# Side-chain swaps in a nanobody against a PqqD family protein

A phenylalanine projected from one of the target's helices, among leucines and beside a β-strand whose backbone was available for pairing. This site belonged to a PqqD family protein from Eubacteriales, possibly a single domain of it, and the binder was a 124-residue nanobody. All structures and binding effects described here were computed, and however reasonable they seem, none was measured.

Target sequence: MQIKPGFAMRKIAGSNIVVPVGAASSDFNGMITLNDTGAFLWNCFLQPTTEAQVVEALMNEYEVERQRAAADVAHFAALLRENDLLAE

Starting nanobody: DVQLVESGGGLVQPGGSLRLSCAYSGSTLIVVRVDWYRQAPGKERELVAGIDFGRRGGADSTNYADSVKGRFTISRDSAKNTVYLQMNSLKPEDTAVYYCNALMEAPFMGIYYWGQGTQVTVSS

In silico complex, binder last:
Amino acid sequence: MQIKPGFAMRKIAGSNIVVPVGAASSDFNGMITLNDTGAFLWNCFLQPTTEAQVVEALMNEYEVERQRAAADVAHFAALLRENDLLAE
Amino acid sequence: DVQLVESGGGLVQPGGSLRLSCAYSGSTLIVVRVDWYRQAPGKERELVAGIDFGRRGGADSTNYADSVKGRFTISRDSAKNTVYLQMNSLKPEDTAVYYCNALMEAPFMGIYYWGQGTQVTVSS
Repeated sequence: MQIKPGFAMRKIAGSNIVVPVGAASSDFNGMITLNDTGAFLWNCFLQPTTEAQVVEALMNEYEVERQRAAADVAHFAALLRENDLLAE
Repeated sequence: DVQLVESGGGLVQPGGSLRLSCAYSGSTLIVVRVDWYRQAPGKERELVAGIDFGRRGGADSTNYADSVKGRFTISRDSAKNTVYLQMNSLKPEDTAVYYCNALMEAPFMGIYYWGQGTQVTVSS
């Protein structure tokens, strides 16, 4: 699974902002804001990966238990799927 | 599958009224705020009115642009997943495309969605 092409992330005034660019603008009519943990997860999904690999990455970056990390990663991936942002 | 659909626009005479609707669907995210914006030809999109959804036990909070105060009322029906903009005493300067913009939140992520817009024309 991987985030679809055509999104740019920039940090502006302390916030992480993701917007569609190019052709993706016609498919996504919105703007995404991410906190720092959300930006970390977004970057993990920019390349082909699995939920398990992202869980390991999150635990390596943060002091968090596996069960909570797995729940957070699953929820983030579900949000990406719901918004048609994820290529499987 | 998130959808924001505006409706209720049209042609109306000065002094008339319209009620716009913004229906939202297709999300497991929690909608926490809806704003109405408008954009007249050649102008920047401007905020007209906003409603922050009250949590369990709390009241909604509303705000309005000075140009519409006393004439426009924003409200919602949570059972219908719809936000309304009641526009009274319409003036030619209210002519614009009206957009709803919804803020949906989850841990780590907020998403602003825009509707496609509905045209309001105030002309004799």

Numbering ran sequentially along each chain and followed no antibody scheme. In the starting model, binder CDR3 and the adjoining framework residue W114 lay along target residues N29 to N35, held by backbone hydrogen bonds. CDR3 side chains also reached the helical face around target F76, while CDR1 met target L79 and E82. Each variant was made from, and compared with, the template, meaning the leading design at that point. All swaps were in the binder.

## M109->Q and I111->V

In CDR3, M109 rested against target I32, L34, F76 and L79, and I111 against I32. The double swap was predicted to impair binding, and the template was kept. The variant could not be placed reliably on the target. Both swaps reduced hydrophobic surface, but this comparison could not separate their effects.

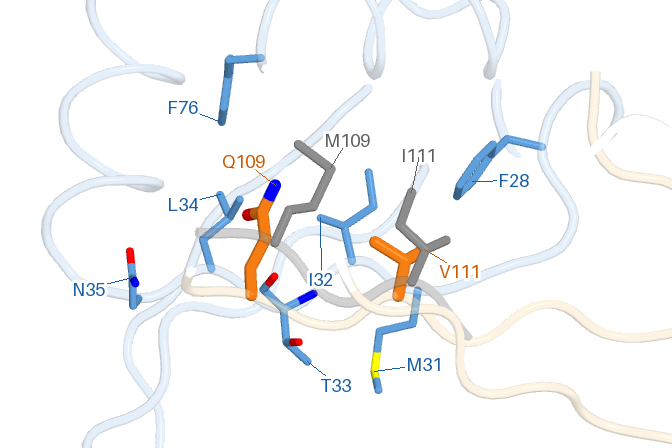
M109->Q and I111->V laid onto the template's pose near target I32, L34 and F76, with old side chains gray, new ones orange and target residues blue. Only one of the repeated predictions is pictured each time, with dashes for its possible hydrogen bonds; a bond that most other predictions lack is treated as absent in the text.

## P107->L

P107 of CDR3 lay against the helical target residue H75. Leucine came out behind in the prediction and was dropped. Its binding geometry was uncertain, so no new contacts could be assigned. Proline restricts the backbone, and that rigidity may have helped position the neighboring residues.

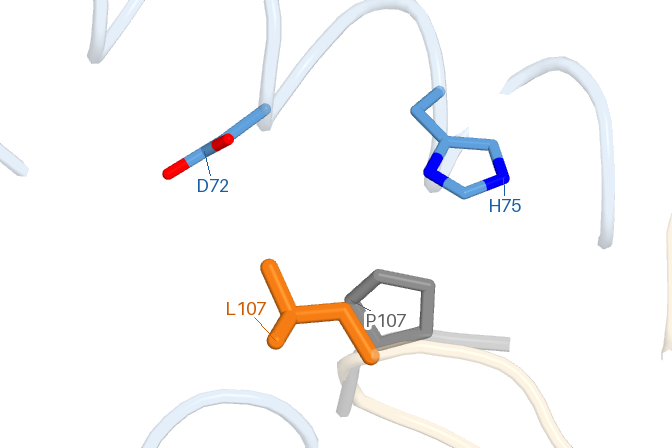
P107->L beside target D72 and H75.

## F108->E

The ring of F108, also in CDR3, touched target N35, T37, D72 and F76, and its backbone hydrogen-bonded to that of N35. This swap was predicted to be deleterious and was not retained. No dependable arrangement of the complex emerged. Glutamate removed the ring and would probably have brought a negative charge close to D72.

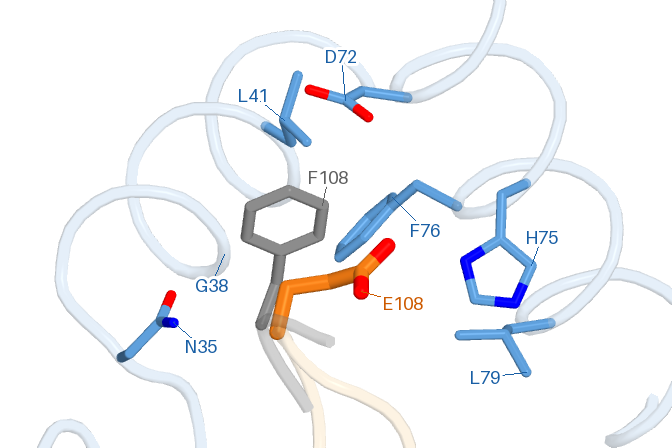
F108->E with target N35, D72, H75 and F76.

## M109->Q

Here only M109 was changed, within the hydrophobic patch of target I32, L34, F76 and L79. The variant came out behind in the prediction, leaving the template unchanged. Its placement was again unreliable, so this swap could unsettle the model without I111->V. Glutamine resembles methionine in length, but its amide would find few hydrogen-bond partners among these side chains.

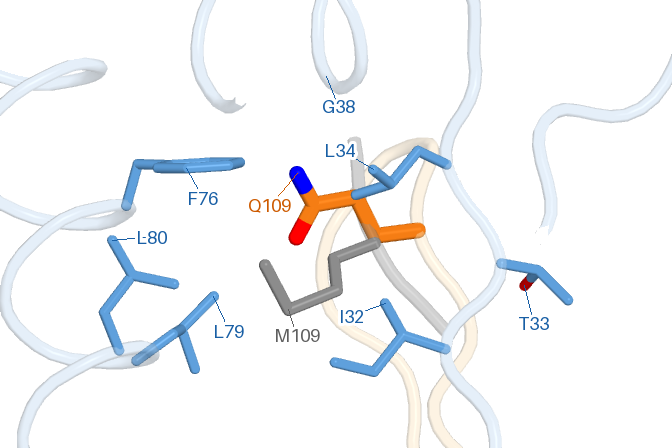
M109->Q laid onto the template's pose among target I32, L34, F76 and L79.

## Y112->P

Y112 of CDR3 paired its backbone with target M31 and laid its ring against M31 and T33. Proline was predicted to impair binding and was set aside. The model did not settle on a trustworthy complex. Lacking an amide hydrogen and fitting poorly into β-strands, proline probably disrupted the pairing.

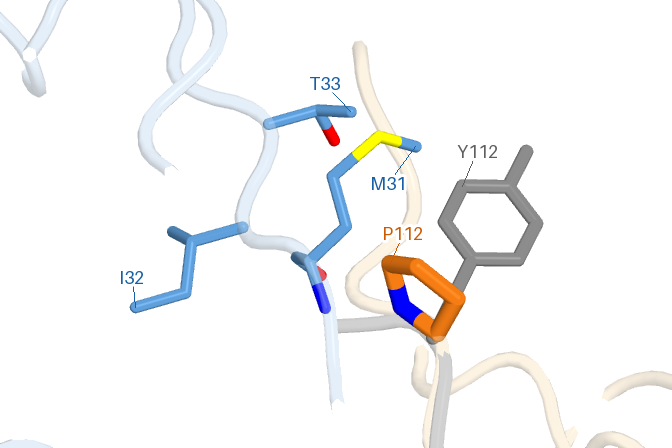
Y112->P laid onto the template's pose alongside target M31, I32 and T33.

## F108->V

Valine replaced the ring that reached target N35, T37, D72 and F76. The prediction put this variant behind, and F108 stayed. Where the variant would sit remained unclear. A short, branched side chain probably could not fill the space, suggesting that hydrophobicity alone was insufficient.

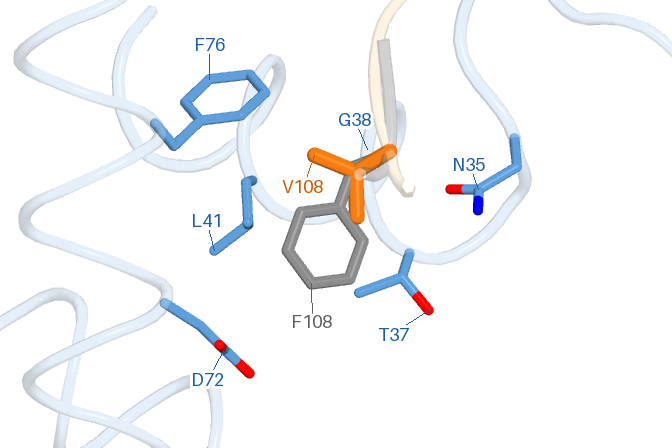
F108->V near target N35, T37, D72 and F76.

## L29->M

L29 of CDR1 leaned on target L79. Methionine was predicted to improve binding greatly, and this variant became the template. M29 touched the same leucine, so the contacts did not explain the size of the gain. A longer, more flexible side chain may simply have fitted the helix surface better.

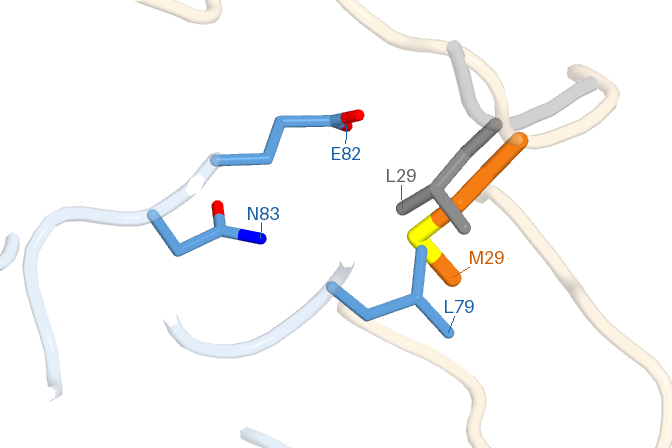
L29->M facing target L79, E82 and N83.

## F108->H

In the new template, F108 touched target N35 and F76 and kept its backbone bond to N35. Histidine came out ahead in the prediction and was carried forward with M29. H108 preserved the backbone bond, lay against N35 and T37, and added hydrogen bonds to N35 and D72, while giving up F76. The imidazole probably suited this partly polar spot by combining a flat ring with hydrogen-bonding nitrogens.

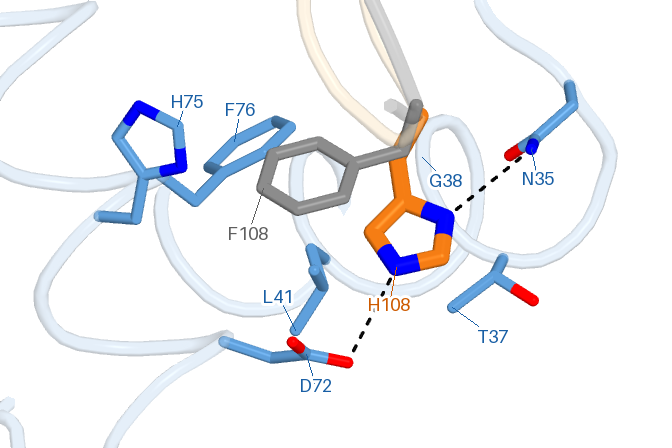
F108->H among target N35, T37, D72 and F76.

## I111->Y

I111 contacted target I32 from within the paired stretch of CDR3. Tyrosine was predicted to be strongly deleterious and was discarded. No credible binding geometry was obtained. The large, rigid ring may have crowded a space suited to isoleucine and forced the strands apart.

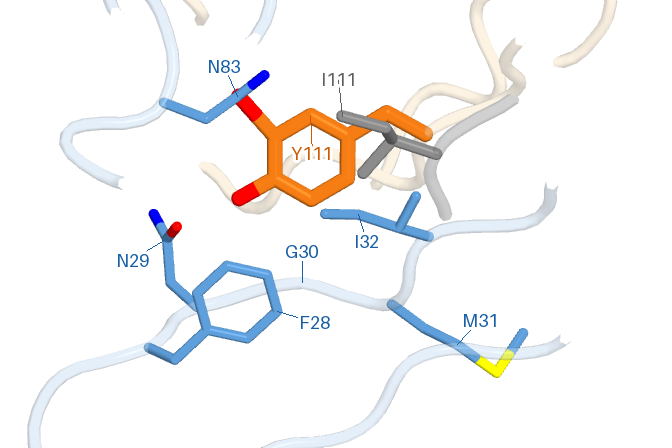
I111->Y near target F28, I32 and N83.

## M29->L

This swap restored the original leucine where M29 touched target L79, now with H108 present. The reversion was predicted to impair binding, so M29 remained. L29 lost the L79 contact and its backbone bonded to target E82, while binder T28 lost its own backbone bond to E82. Binder M104 and A106 picked up L79 and H75, respectively, and binder D1 approached the like-charged target D84. These shifts suggested that methionine helped seat the nanobody on the helix.

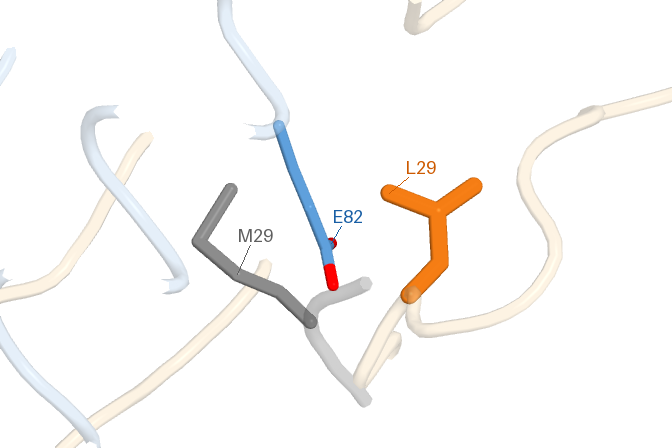
M29->L near target E82, with the old binder laid onto the new pose.

## Y113->Q

Y113, at the end of CDR3, rested on target N83 and hydrogen-bonded to it. Glutamine came out behind in the prediction and was not adopted. Q113 only grazed target N29, G30 and N83, and binder W114 traded a backbone hydrogen bond to N29 for packing against it. Although polar, glutamine apparently lacked the reach and broad surface needed to hold N83.

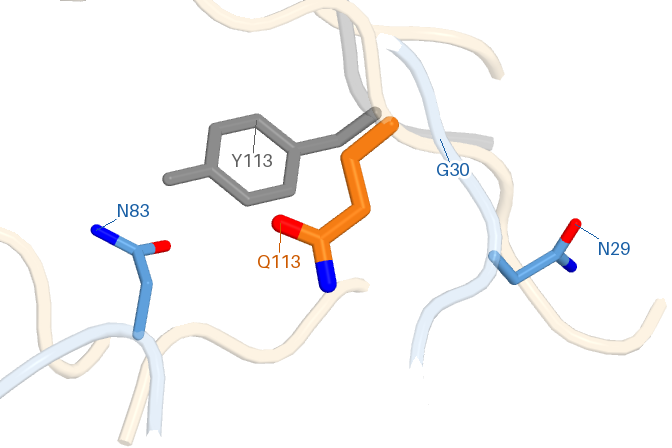
Y113->Q with target N29, G30 and N83.

## G26->E

G26 of CDR1 made only glancing contact with target E82. The swap was predicted to be neutral, and the template stood. E26 had no persistent partner on the target. It probably faced solvent, where its charge mattered little.

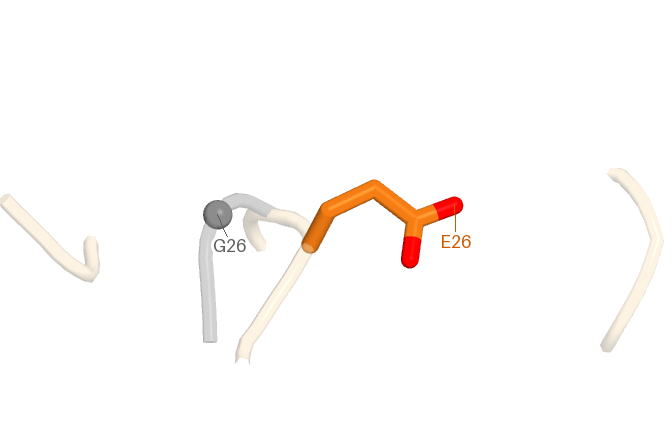
G26->E, with no target residue close enough to be drawn.

## M109->I

Isoleucine took the place of the methionine spanning target I32, L34, F76 and L79. Binding was predicted to be impaired, and M109 was kept. I109 retained I32, L34 and F76 but no longer reached L79. Taken with the glutamine result, this suggested a need for both nonpolar character and length to bridge strand and helix.

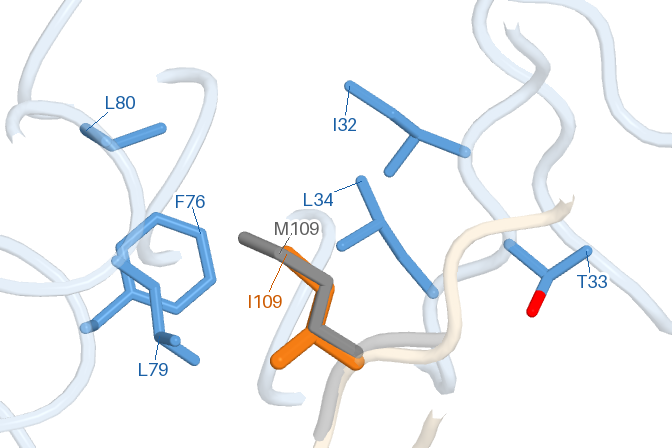
M109->I among target I32, L34, F76 and L79.

## G110->N and Y112->W

G110 of CDR3 hydrogen-bonded through its backbone to target T33, while Y112 paired with M31 and touched M31 and T33. Together the swaps were predicted to be beneficial, and both entered the template. Backbone pairing survived at each position, although a further bond to T33 and the ring contacts at 112 were lost. Binder I111, Y113 and W114 gained packing against target N83, F28 and N29, respectively. The strand may have settled more snugly, but neither swap could be credited from this comparison.

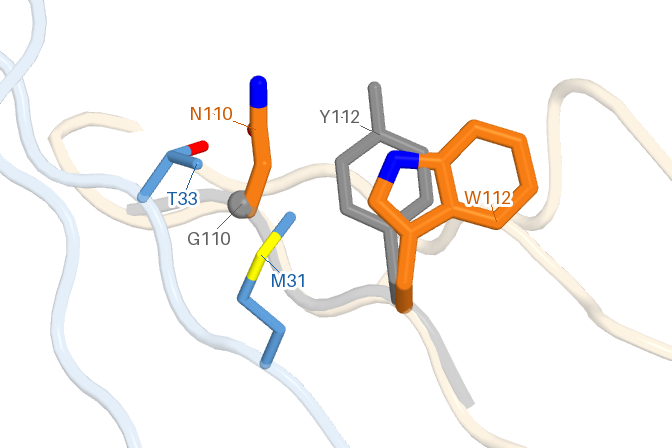
G110->N and Y112->W opposite target M31 and T33.

## T28->V

T28 of CDR1 lay against target E82 and hydrogen-bonded to it through both backbone and side chain. Valine came out about level in the prediction, and threonine stayed. V28 kept the backbone bond and touched H75, L79 and E82. Binder S27 switched to a backbone bond with E82, binder V2 gained contact with E82, and M109 with target I32. Added packing plausibly offset the lost hydroxyl.

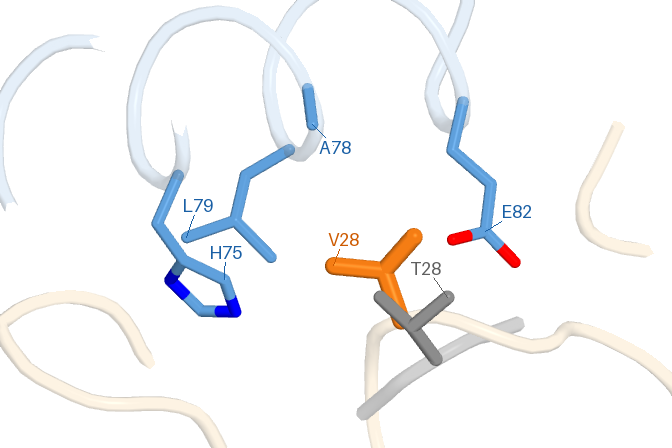
T28->V beside target H75, A78, L79 and E82.

## I111->R

I111 now touched both target I32 and N83. Arginine was predicted to be deleterious and was not kept. R111 lay against F28, I32 and N83 and hydrogen-bonded to N83 and the backbone of target N29, while binder M109 and W112 gained contact with I32 and M31. However, Y113 lost its hold on F28 and N83 and shifted to N29. As suspected for tyrosine, a larger side chain seemed to crowd the site, here by taking its neighbor's partners.

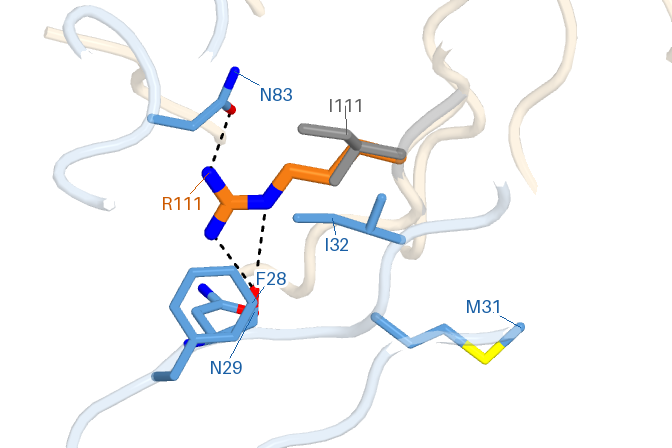
I111->R with target F28, N29, I32 and N83.

## H108->Q

H108 hydrogen-bonded to target N35 and D72 and touched N35 and T37. In the prediction glutamine came out behind, so histidine remained. Q108 kept the backbone bond to N35 and contacted N35, T37 and G38, but the side-chain hydrogen bonds were gone. A flexible amide apparently could not reproduce the geometry of the ring.

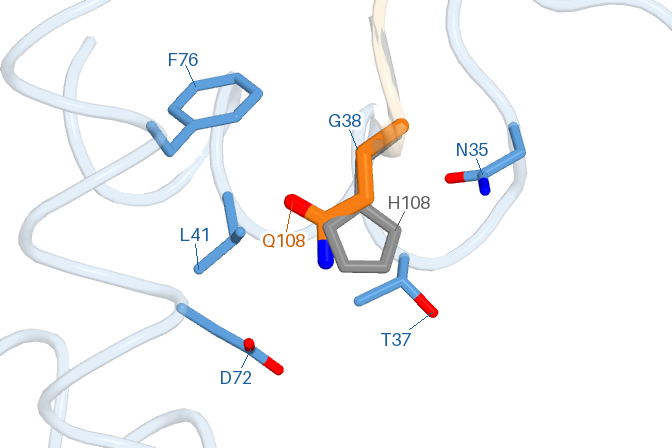
H108->Q near target N35, T37, G38 and D72.

## N110->G

N110, whose backbone paired with target T33, was returned to glycine while W112 stayed. This was predicted to impair binding severely, and N110 was retained. G110 regained the additional bond to T33, and binder M109 and W112 picked up target I32 and M31. Yet the packing that I111, Y113 and W114 had gained with the double swap disappeared. Asparagine therefore mattered in the presence of W112, perhaps by making the strand less flexible; W112 showed no benefit without it.

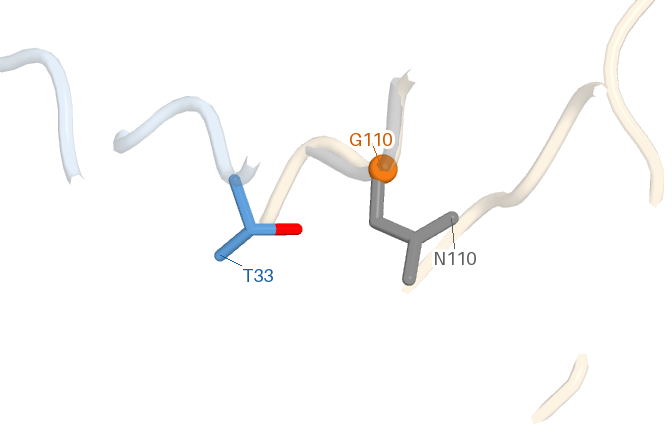
N110->G opposite target T33.

## H108->T

Threonine replaced the histidine that bonded to target N35 and D72 and lay against T37. The variant came out far behind in the prediction and was dropped. T108 kept the backbone bond to N35 and touched G38 and F76, but made no side-chain hydrogen bonds. New contacts from binder P107 to N35 and from M109 to target I32 did not compensate. Like valine, threonine was probably too small for this space, and it did not reach D72.

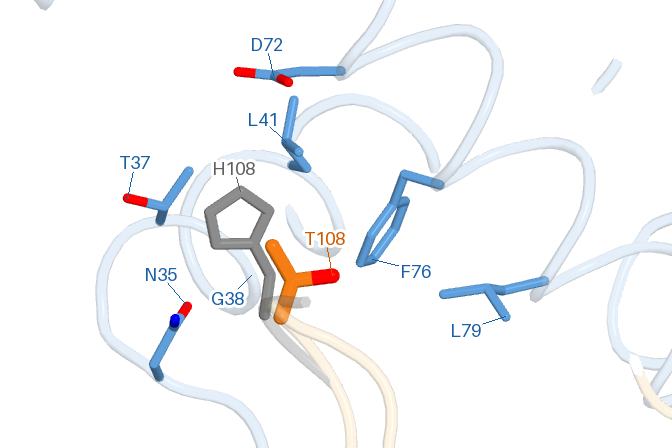
H108->T with target N35, G38, D72 and F76.

## The resulting design

The best design carried L29->M, F108->H, G110->N and Y112->W. It came out far ahead of the starting nanobody in the prediction, and its interface was modelled with confidence.

Final nanobody: DVQLVESGGGLVQPGGSLRLSCAYSGSTMIVVRVDWYRQAPGKERELVAGIDFGRRGGADSTNYADSVKGRFTISRDSAKNTVYLQMNSLKPEDTAVYYCNALMEAPHMNIWYWGQGTQVTVSS

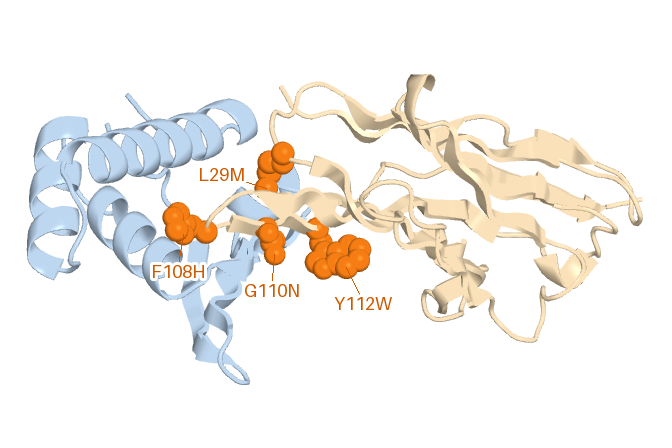
The whole final complex, with the target pale blue, the binder pale orange and side chains that differ from the start as orange spheres.

## What the predictions favored at this site

The predictions favored a binder strand paired with the target backbone, through binder positions 108, 110, 112 and 114 opposite target N35, T33, M31 and N29. Proline at 112 was disfavored, as was glycine at 110 when tryptophan occupied 112. Asparagine and tryptophan were supported as a pair, and proline was preferred to leucine at 107.

The hydrophobic patch of target L34, F76 and L79 was best served by a long, flexible, nonpolar side chain at binder 109, with another on L79 from binder 29. Methionine led at both. Binder 108 called for a ring able to hydrogen-bond to target N35 and D72, making histidine the preferred choice over phenylalanine and over acidic, small or flexible polar replacements.

Near target I32, F28 and N83, the predictions favored a compact isoleucine at binder 111, leaving room for tyrosine at 113 to engage N83. Bulkier residues at 111 were best avoided, even when they added contacts. The CDR1 edge near target E82 was more permissive, tolerating glutamate at 26 and valine at 28 without predicted gain.